User: What surface does this antibody Fv cover on its target, a PTS EIIB type-3 domain-containing protein?

Target: MKKALIMCAAGMSSSLMASKTTKYLNEKGYDIEVEATIAATASNLIKEAKYDLYMISPQAKMYYDKLKVLADGADRPLVMIPPQAYAPIPLGIGKLAKIVVDNIK

Starting design: VH: QITLKESGPTLVKPTQTLTLTCTFSGFSFSTDYVAISWIRQPPGKALEWLASIYNDDTKINNPSLKSRLTVTKDTSKNQVVLTMTNMDPVDTATYYCARFNTHLKSPNETIIWGQGTLVTVSS VL: DIQMTQSPSSLSTSVGDRVTITCRASQDIKYDLAWYQQKPGKAPKLLIYAVDVLQSGVASRFSGSGSGTDFTFTISSLQPEDVATYFCQQGYTEVWTFGQGTKLEIK

Co-folded model of the target and the binder:
């Protein structure tokens, strides 16, 4: 099982995105779990390389430069989630799932 | 069960420093991905977020008040402490501490509030 | 800071009536909008998060809708225990901001 992490600002919608994307991926036959956390406190999770993919929500974009340095140091991919993939509706979930599959190591 | 309780003085004079303690149970700063936030509500007015402290000791203060606020934790006592300097009558409010999960696995994750404590700033 | 503007500021209506409260954000907050209920002398209680998701244990008569800057909270059939003040809150940024509240009363 591989794991991807959404790093958000402080909104509760990230847990919903994570849950729905996990369900979608599993229904498509991918053994991938998506979780969410607060970007402000995510540095140790990246340094410990506990996830196979790190993703930054649109509202947490101010953390990108800092977290990208850490992800590169841990040899793990980190991507920005585009706004159209960050909606808890079928179209958004499908787009986020594709980003996960295309980027997860 | 998760509980939080605010304690401290109920009356403070202008210019004094307010120190409030949030004592909690039912979760652990050492093992859980959580934060404690301080939020206040002046009588009849909107809630105002003051500061948050995370389990890894990351601290975020409201920029409009940041020079007045200090938040610390004591994990051995299950406490978080808010210190607010130079109190003024406009700071009269009910002060709440609240806990939320920072590692969001489930859409049913909740914020849990303490009962609140009224602090009056008056001569 | 993102300003949250609620309307109306107060509302008086009858048991069984449909209640609608609106909240407007000063900038696009996507879906990071929550609704709280607060009774006198009590801490706020989360009812709805992510615009339209009911918190566990919250009655189905409560609902939410909207996105971006314009959001609506609805009570489909007002009950006596729903007398309270209702607040919206944005969680889009790290600086949480709240609406000033709508005081709901029964005639």
């Amino acid at each position: 099982m591989k794991k991807a992490l959404i790093m958000c600002a402080a909104g509760m919608s990230s847990s919903l995105m994570a849950s729905k994307t996990t369900k979608y991926l599993n229904e498509k036959g991918y053994d991938i779990e998506v979780e969410a956390t607060i970007a402000a406190t995510a540095s140790n999770l990246i340094k410990e390389a506990k996830y196979d993919l790190y993703m930054i929500s649109p509202q947490a974009k101010m953390y990108y430069d800092k977290l990208k340095v850490l992800a590169d140091g841990a040899d793990r991919p980190l991507v920005m989630i585009p706004p159209q993939a960050y909606a808890p509706i079928p179209l958004g979930i499908g787009k986020l799932a594709k980003i996960v599959v295309d980027n997860i190591k | 069960q998760i509980t939080l309780k605010e304690s401290g003085p109920t009356l403070v004079k202008p210019t004094q420093t307010l120190t409030l303690t949030c004592t909690f149970s039912g979760f652990s700063f050492s093992t859980d991905y959580v934060a404690i936030s301080w939020i206040r509500q002046p009588p009849g007015k909107a809630l105002e977020w003051l500061a948050s402290i995370y389990n890894d000791d990351t601290k975020i203060n409201n920029p409009s008040l940041k020079s007045r606020l200090t938040v610390t934790k004591d994990t051995s006592k299950n406490q978080v402490v808010l210190t607010m300097t130079n109190m003024d009558p406009v700071d009269t409010a009910t002060y709440y501490c609240a806990r939320f999960n920072t590692h969001l696995k489930s859409p049913n994750e909740t914020i849990i509030w303490g009962q609140g404590t009224l602090v009056t700033v008056s001569s | 800071d993102i300003q949250m503007t609620q309307s109306p500021s107060s509302l008086s209506t009858s048991v069984g009536d449909r209640v609608t409260i609106t909240c407007r954000a000063s900038q696009d907050i996507k879906y990071d909008l929550a609704w709280y209920q607060q009774k006198p002398g009590k801490a706020p209680k989360l009812l709805i998060y992510a615009v339209d998701v009911l918190q566990s244990g919250v009655a189905s008569r409560f609902s939410g809708s909207g996105s971006g800057t314009d959001f609506t909270f609805t009570i489909s059939s007002l009950q006596p225990e729903d007398v309270a003040t209702y607040f919206c809150q944005q969680g889009y940024t790290e600086v949480w901001t709240f609406g000033q509240g709508t005081k709901l009363e029964i005639k």

Expert: It covers the loop and helix running from target Gly11 to Leu16, the strand from Glu35 to Ile38, and surrounding residues including Thr41, Gln59, Tyr63 and Pro88. CDR-H3 of the heavy chain (HC) forms backbone hydrogen bonds with the strand, while the light chain (LC) gathers around target Met12 and Ser13. All structures and binding changes here are computational predictions, not experimental observations.

Binder residues carry HC or LC, and residues without either belong to the target. Numbering is sequential along each chain.

User: What does HC T102V do in CDR-H3?

Expert: HC T102V ranks about the same as the starting design, which remains the current lead. Valine keeps the backbone hydrogen bond to target Thr37 and the packing against Ile38, and adds contact with Thr41. However, the backbone pairing with Ile38 disappears, as does that between LC Gly91 and target Gly11, while HC Asp56 gains a hydrogen bond to Thr41. The gains and losses may cancel.

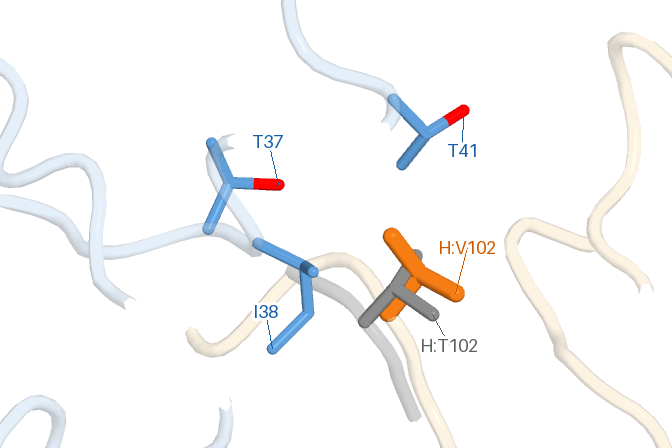
HC T102V beside target Thr37, Ile38 and Thr41, with the old side chain gray, the new one orange and target residues blue. Throughout, dashed lines are the polar contacts of just the one model drawn; some don't hold up in repeat predictions, and the text doesn't count them.

User: And HC P107H, further along that loop?

Expert: The predicted effect of HC P107H is neutral. Proline only grazes target Ser15 and Ser19, whereas histidine settles against Ser15. Closer contact with this helix brings no evident benefit, so proline stays.

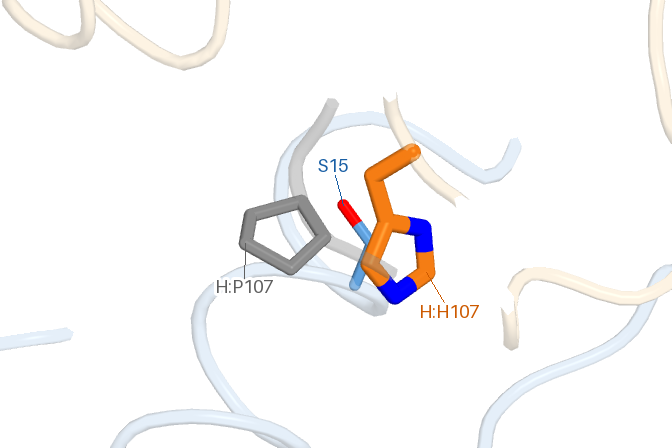
HC P107H near target Ser15, with the old binder superimposed on the new pose.

User: How does HC I111V fare?

Expert: HC I111V ranks lower and is dropped. This CDR-H3 isoleucine has no consistent contact with the target, and the variant cannot be placed reliably, so contacts do not explain the result. The larger side chain might support the loop's shape, but that is conjecture.

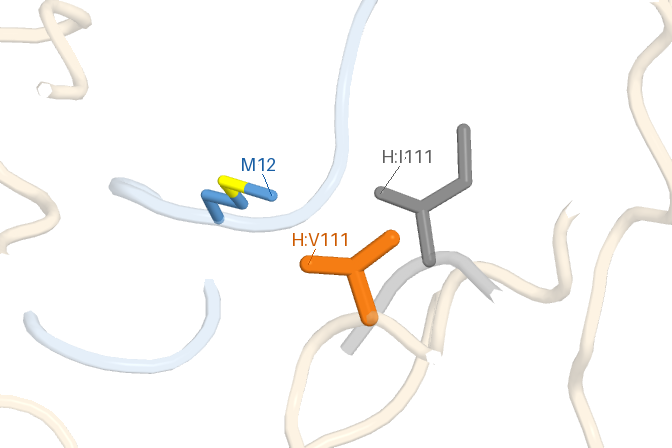
HC I111V shown with target Met12.

User: What about HC I60R in CDR-H2?

Expert: HC I60R is predicted to bind better and becomes the current lead. Isoleucine merely brushes target Ala40, while arginine reaches Tyr63 and forms a hydrogen bond. A long side chain with a polar tip seems suited to bridging this gap. Elsewhere, LC Asp32 and LC Ala34 take over from LC Leu46 against target Met12, and target Gly11 gains contact with HC Leu104 but loses its backbone bond to LC Gly91.

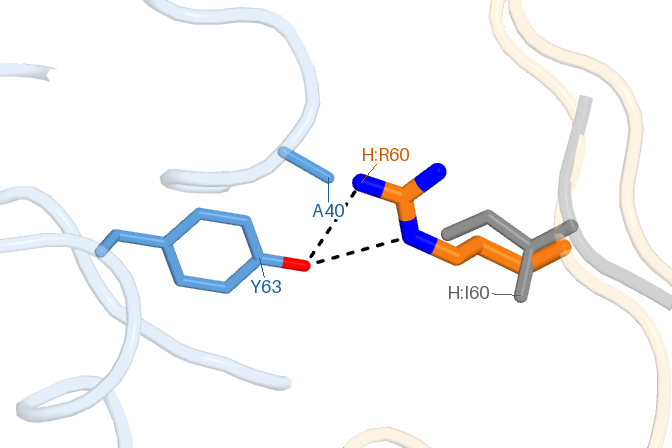
HC I60R with target Ala40 and Tyr63.

User: What happens when HC L104F/LC Y92G are made together?

Expert: The HC L104F/LC Y92G variant is a better predicted binder, and both edits join the current lead. In CDR-H3, phenylalanine retains leucine's contacts with target Gly11 and Ser15 and its backbone bond to Ala36, and now also packs against Ala36. A broad ring plausibly fills the space over these small residues more completely.

In CDR-L3, glycine gives up tyrosine's packing against target Gln59, leaving only glancing contact there and at Ala9. HC His103 also gains a hydrogen bond to target Thr37 while losing packing with Leu45 and Tyr51. Because the edits arrive together, neither can take the credit alone.

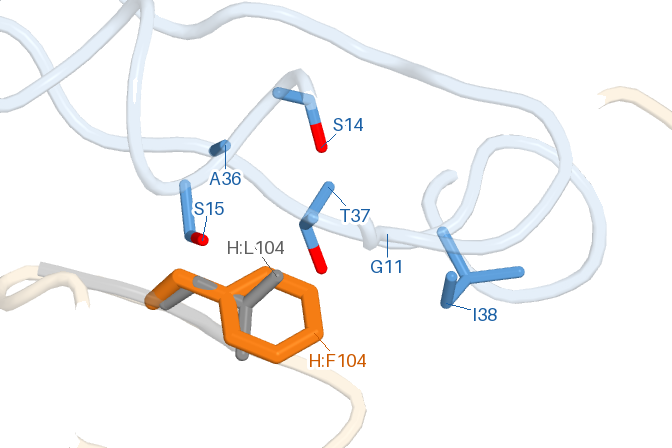
HC L104F among target Gly11, Ser14, Ser15, Ala36, Thr37 and Ile38.

User: And the pair HC Y33A/LC D32E?

Expert: HC Y33A/LC D32E leaves predicted binding essentially unchanged and is not kept. Alanine removes a faint CDR-H1 contact with target Leu45. In CDR-L1, glutamate preserves aspartate's hydrogen bonds to the side chain and backbone of target Ser13 and adds packing there, but loses the bond to Gln59. Either acid appears able to serve Ser13, although the two edits could mask each other.

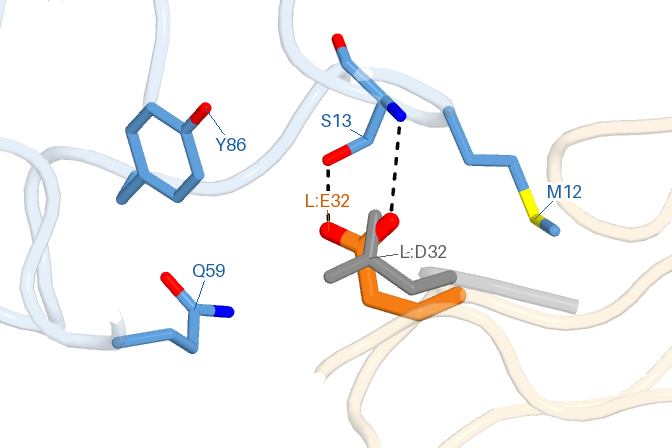
LC D32E with target Met12, Ser13, Gln59 and Tyr86.

User: What does HC E109F do in CDR-H3?

Expert: HC E109F is predicted to stabilize the complex and is carried into the current lead. Glutamate has no steady partner on the target, whereas phenylalanine lies against Met12. Exchanging a charge for a nonpolar group likely suits the surroundings of that methionine. HC Phe100 also gains contact with target Ile38, although HC Lys105 loses a salt bridge to Glu35 and LC Tyr31 loses contact with Ile89.

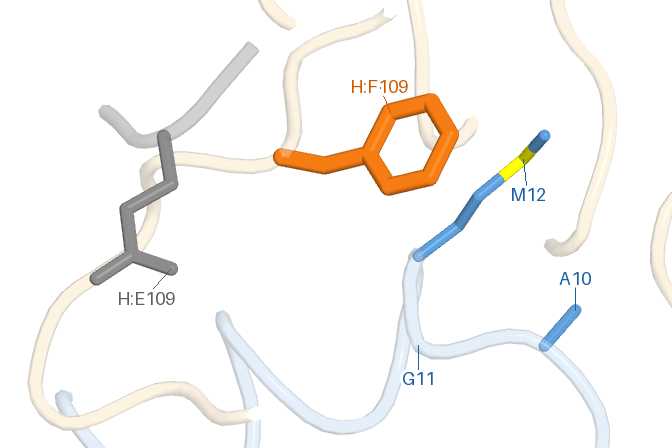
HC E109F beside target Ala10, Gly11 and Met12.

User: How about HC F100H in the same loop?

Expert: HC F100H ranks level with the current lead, which keeps phenylalanine. Histidine loses the contact with target Ile38 and makes no lasting replacement. That contact seems dispensable, perhaps because HC Tyr54 and HC Thr102 also cover Ile38.

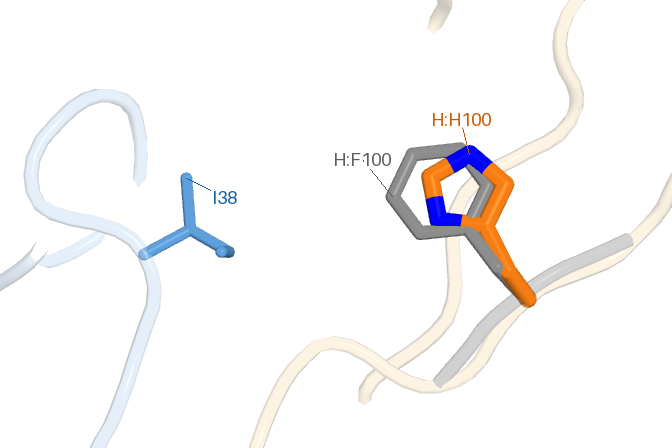
HC F100H with target Ile38.

User: What is the result for HC F104Q?

Expert: HC F104Q is predicted to bind far worse and is rejected. Glutamine keeps the backbone bond to target Ala36 and the contact with Ser15, and even adds a hydrogen bond to the Gly11 backbone. But the ring's packing against Gly11 and Ala36 is gone, as is the contact between HC Phe100 and Ile38. One new bond apparently cannot repay the lost packing and the cost of taking an amide out of water.

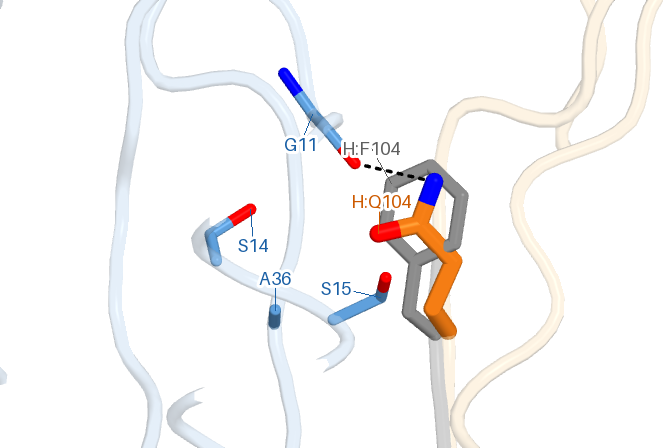
HC F104Q among target Gly11, Ser14, Ser15 and Ala36.

User: And HC F109V?

Expert: HC F109V is a comparable predicted binder, so the current lead stands. Valine only skims target Gly11, Met12 and Ser15, where phenylalanine rests against Met12. This suggests that the earlier gain at this position owes more to replacing glutamate with something nonpolar than to the ring itself.

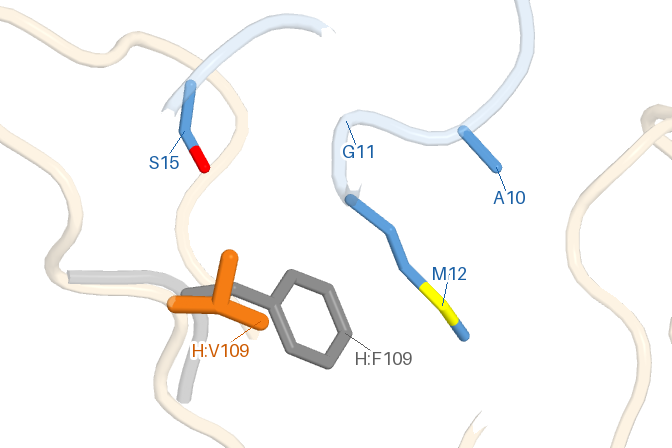
HC F109V near target Ala10, Gly11, Met12 and Ser15.

User: What about HC F109D?

Expert: For HC F109D the predicted effect is negative, and phenylalanine stays. Aspartate loses the contact with target Met12 and finds no other steady partner, while HC Phe100 loses Ile38. Both acids now rank below phenylalanine and valine does not, which is consistent with a negative charge being unwelcome beside this nonpolar patch.

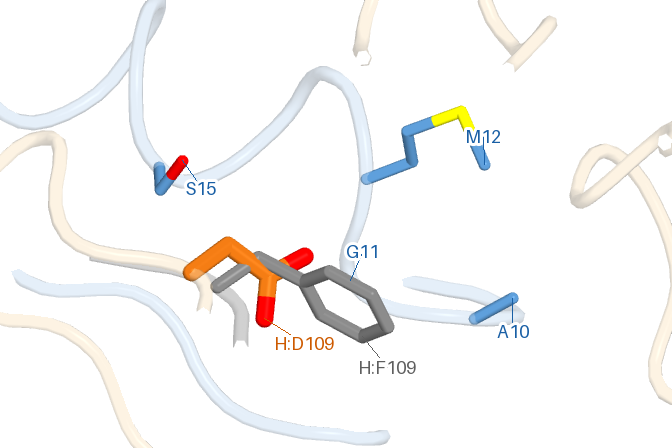
HC F109D near target Ala10, Gly11, Met12 and Ser15.

User: How does HC K105H, also in CDR-H3, compare?

Expert: HC K105H is a poorer predicted binder and is set aside. Both side chains lie against target Glu35, and the only contact lost is between HC Phe100 and Ile38, so the contacts explain little. Lysine's positive charge may complement target Glu33 and Glu35 even without a salt bridge, which a mostly neutral histidine would do less well.

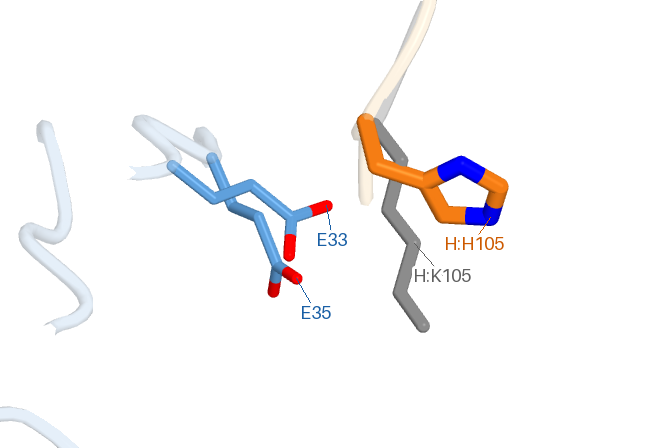
HC K105H beside target Glu33 and Glu35.

User: What does HC F104M do?

Expert: HC F104M ranks far lower and is discarded. Methionine touches the same target residues as phenylalanine, Gly11, Ser15 and Ala36, and keeps the backbone bond. Only the contact between LC Lys30 and target Tyr86 disappears, which hardly accounts for so large a drop. A flexible chain may reach the same neighbors without filling the space as a flat, rigid ring does.

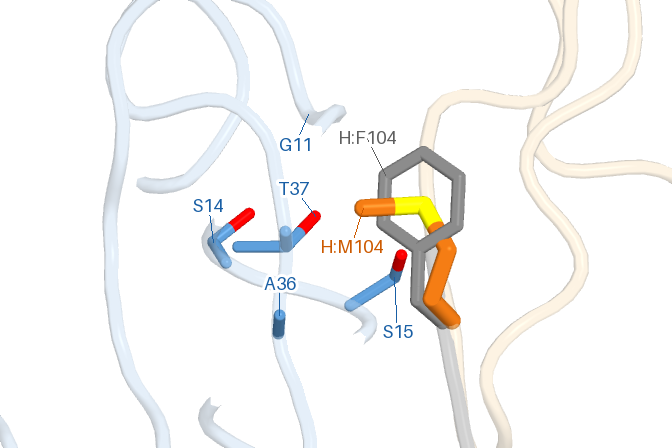
HC F104M among target Gly11, Ser14, Ser15, Ala36 and Thr37.

User: And HC F104Y?

Expert: HC F104Y is predicted to bind about as well as the current lead, which is unchanged. Tyrosine reproduces the packing against target Gly11, Ser15 and Ala36 and the backbone bond, though HC Phe100 loses Ile38. Set beside glutamine and methionine, it points to the aromatic ring as the useful feature, with the extra hydroxyl tolerated.

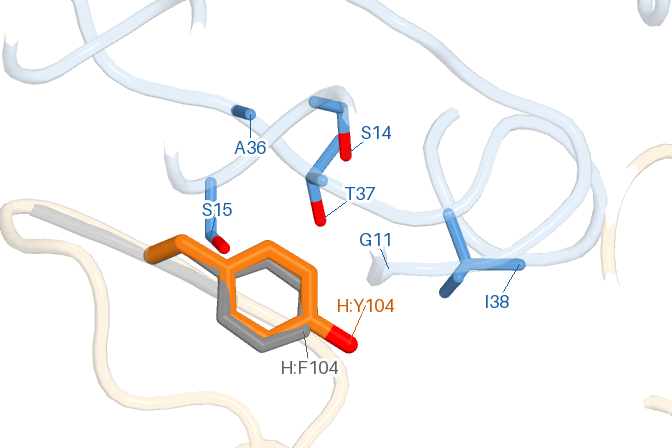
HC F104Y among target Gly11, Ser14, Ser15, Ala36, Thr37 and Ile38.

User: What happens with HC T102I/S106F?

Expert: HC T102I/S106F is predicted to destabilize the complex, so neither CDR-H3 edit is kept. Isoleucine preserves threonine's backbone bonds to target Thr37 and Ile38 and its packing against Ile38. Phenylalanine, like serine, scarcely reaches Ser15 and Ser19. HC Phe100 loses Ile38, but that also happens in neutral variants. The added bulk may strain the loop, though the contacts show no clear cause and neither edit can be singled out.

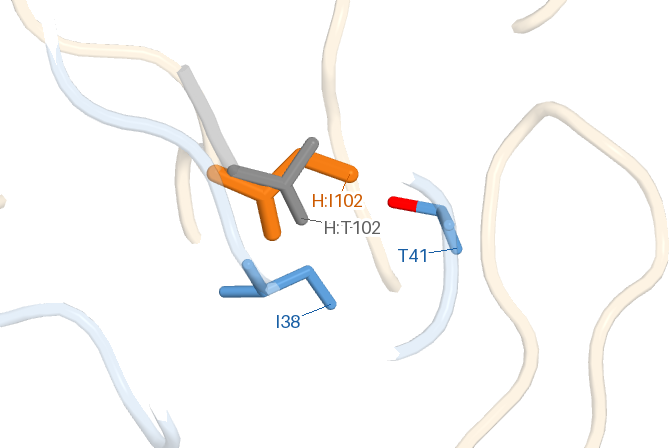
HC T102I beside target Ile38 and Thr41.

User: How does HC Y33L fare in CDR-H1?

Expert: The predicted effect of HC Y33L is negligible, and tyrosine stays. It sits at the fringe of the interface, just brushing target Leu45 and Lys50, and leucine makes no persistent contact. LC Lys30 also loses target Tyr86. Like the variant containing alanine here, this suggests that the position contributes little.

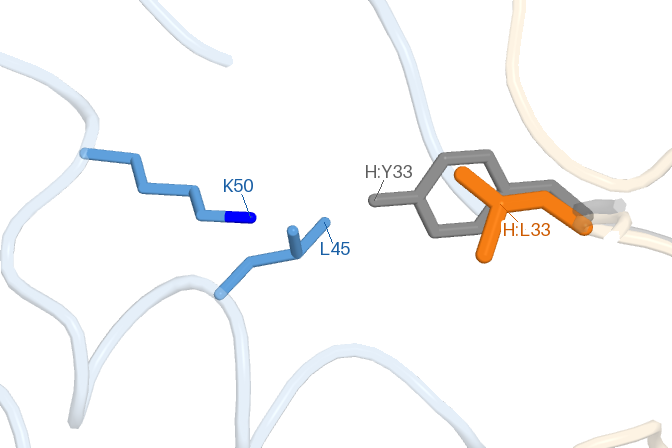
HC Y33L with target Leu45 and Lys50.

User: What about LC A34M in CDR-L1?

Expert: With LC A34M the variant is predicted to bind worse, so alanine is retained. Both residues contact target Met12. LC Ala50 gains contact with target Ser13, while HC Phe100 loses Ile38 and LC Lys30 loses Tyr86. Alanine may already leave just enough room for Met12, so that a longer side chain crowds it.

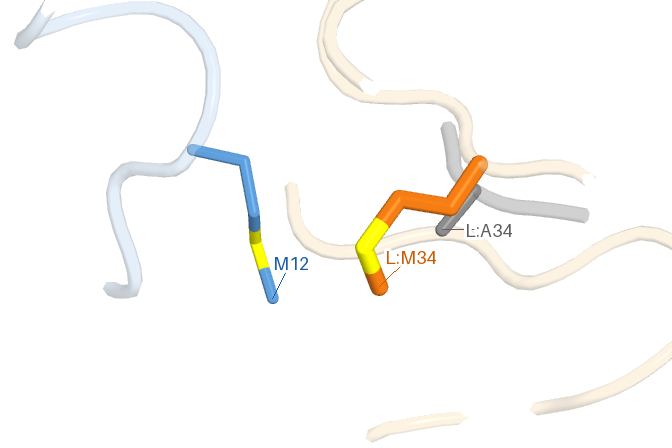
LC A34M beside target Met12.

User: Which design is best overall, and what does this target want from a binder?

Expert: The best design carries HC I60R/L104F/E109F and LC Y92G. It ranks far higher than the start, and its interface is predicted with confidence.

Its sequences are: VH: QITLKESGPTLVKPTQTLTLTCTFSGFSFSTDYVAISWIRQPPGKALEWLASIYNDDTKRNNPSLKSRLTVTKDTSKNQVVLTMTNMDPVDTATYYCARFNTHFKSPNFTIIWGQGTLVTVSS VL: DIQMTQSPSSLSTSVGDRVTITCRASQDIKYDLAWYQQKPGKAPKLLIYAVDVLQSGVASRFSGSGSGTDFTFTISSLQPEDVATYFCQQGGTEVWTFGQGTKLEIK

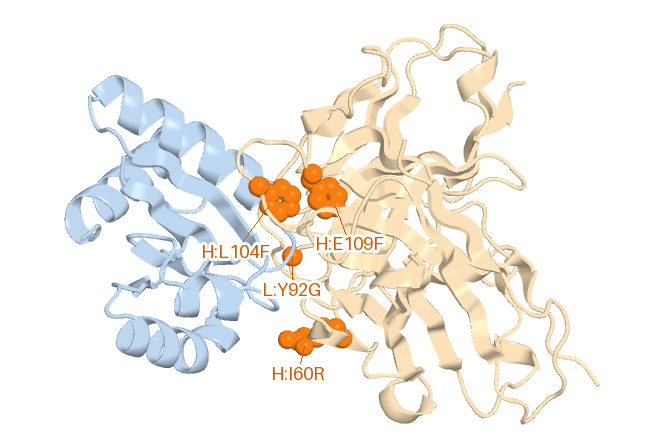
The whole final complex, with the target pale blue, the binder pale orange and side chains that differ from the start as orange spheres.

The predictions most clearly favor an aromatic ring, phenylalanine or tyrosine, at HC 104, lying over target Gly11, Ser15 and Ala36. Its backbone and that of HC Thr102 pair with the target strand, while HC His103 hydrogen-bonds to Glu35, Thr37 and Tyr51.

Around target Met12, they favor a nonpolar residue at HC 109 and a small one at LC 34. At the polar sites, they favor arginine at HC 60 to reach Tyr63 and lysine at HC 105 beside Glu35, and they accept either acid at LC 32 for Ser13. HC 33, HC 100 and HC 107 appear more tolerant.

They argue against glutamine or methionine at HC 104, an acid at HC 109, histidine at HC 105, extra bulk at LC 34, enlarging HC 102 and HC 106 together, and shortening HC Ile111 to valine. On this surface, a side chain's shape and charge seem to matter more to predicted binding than simply making contact.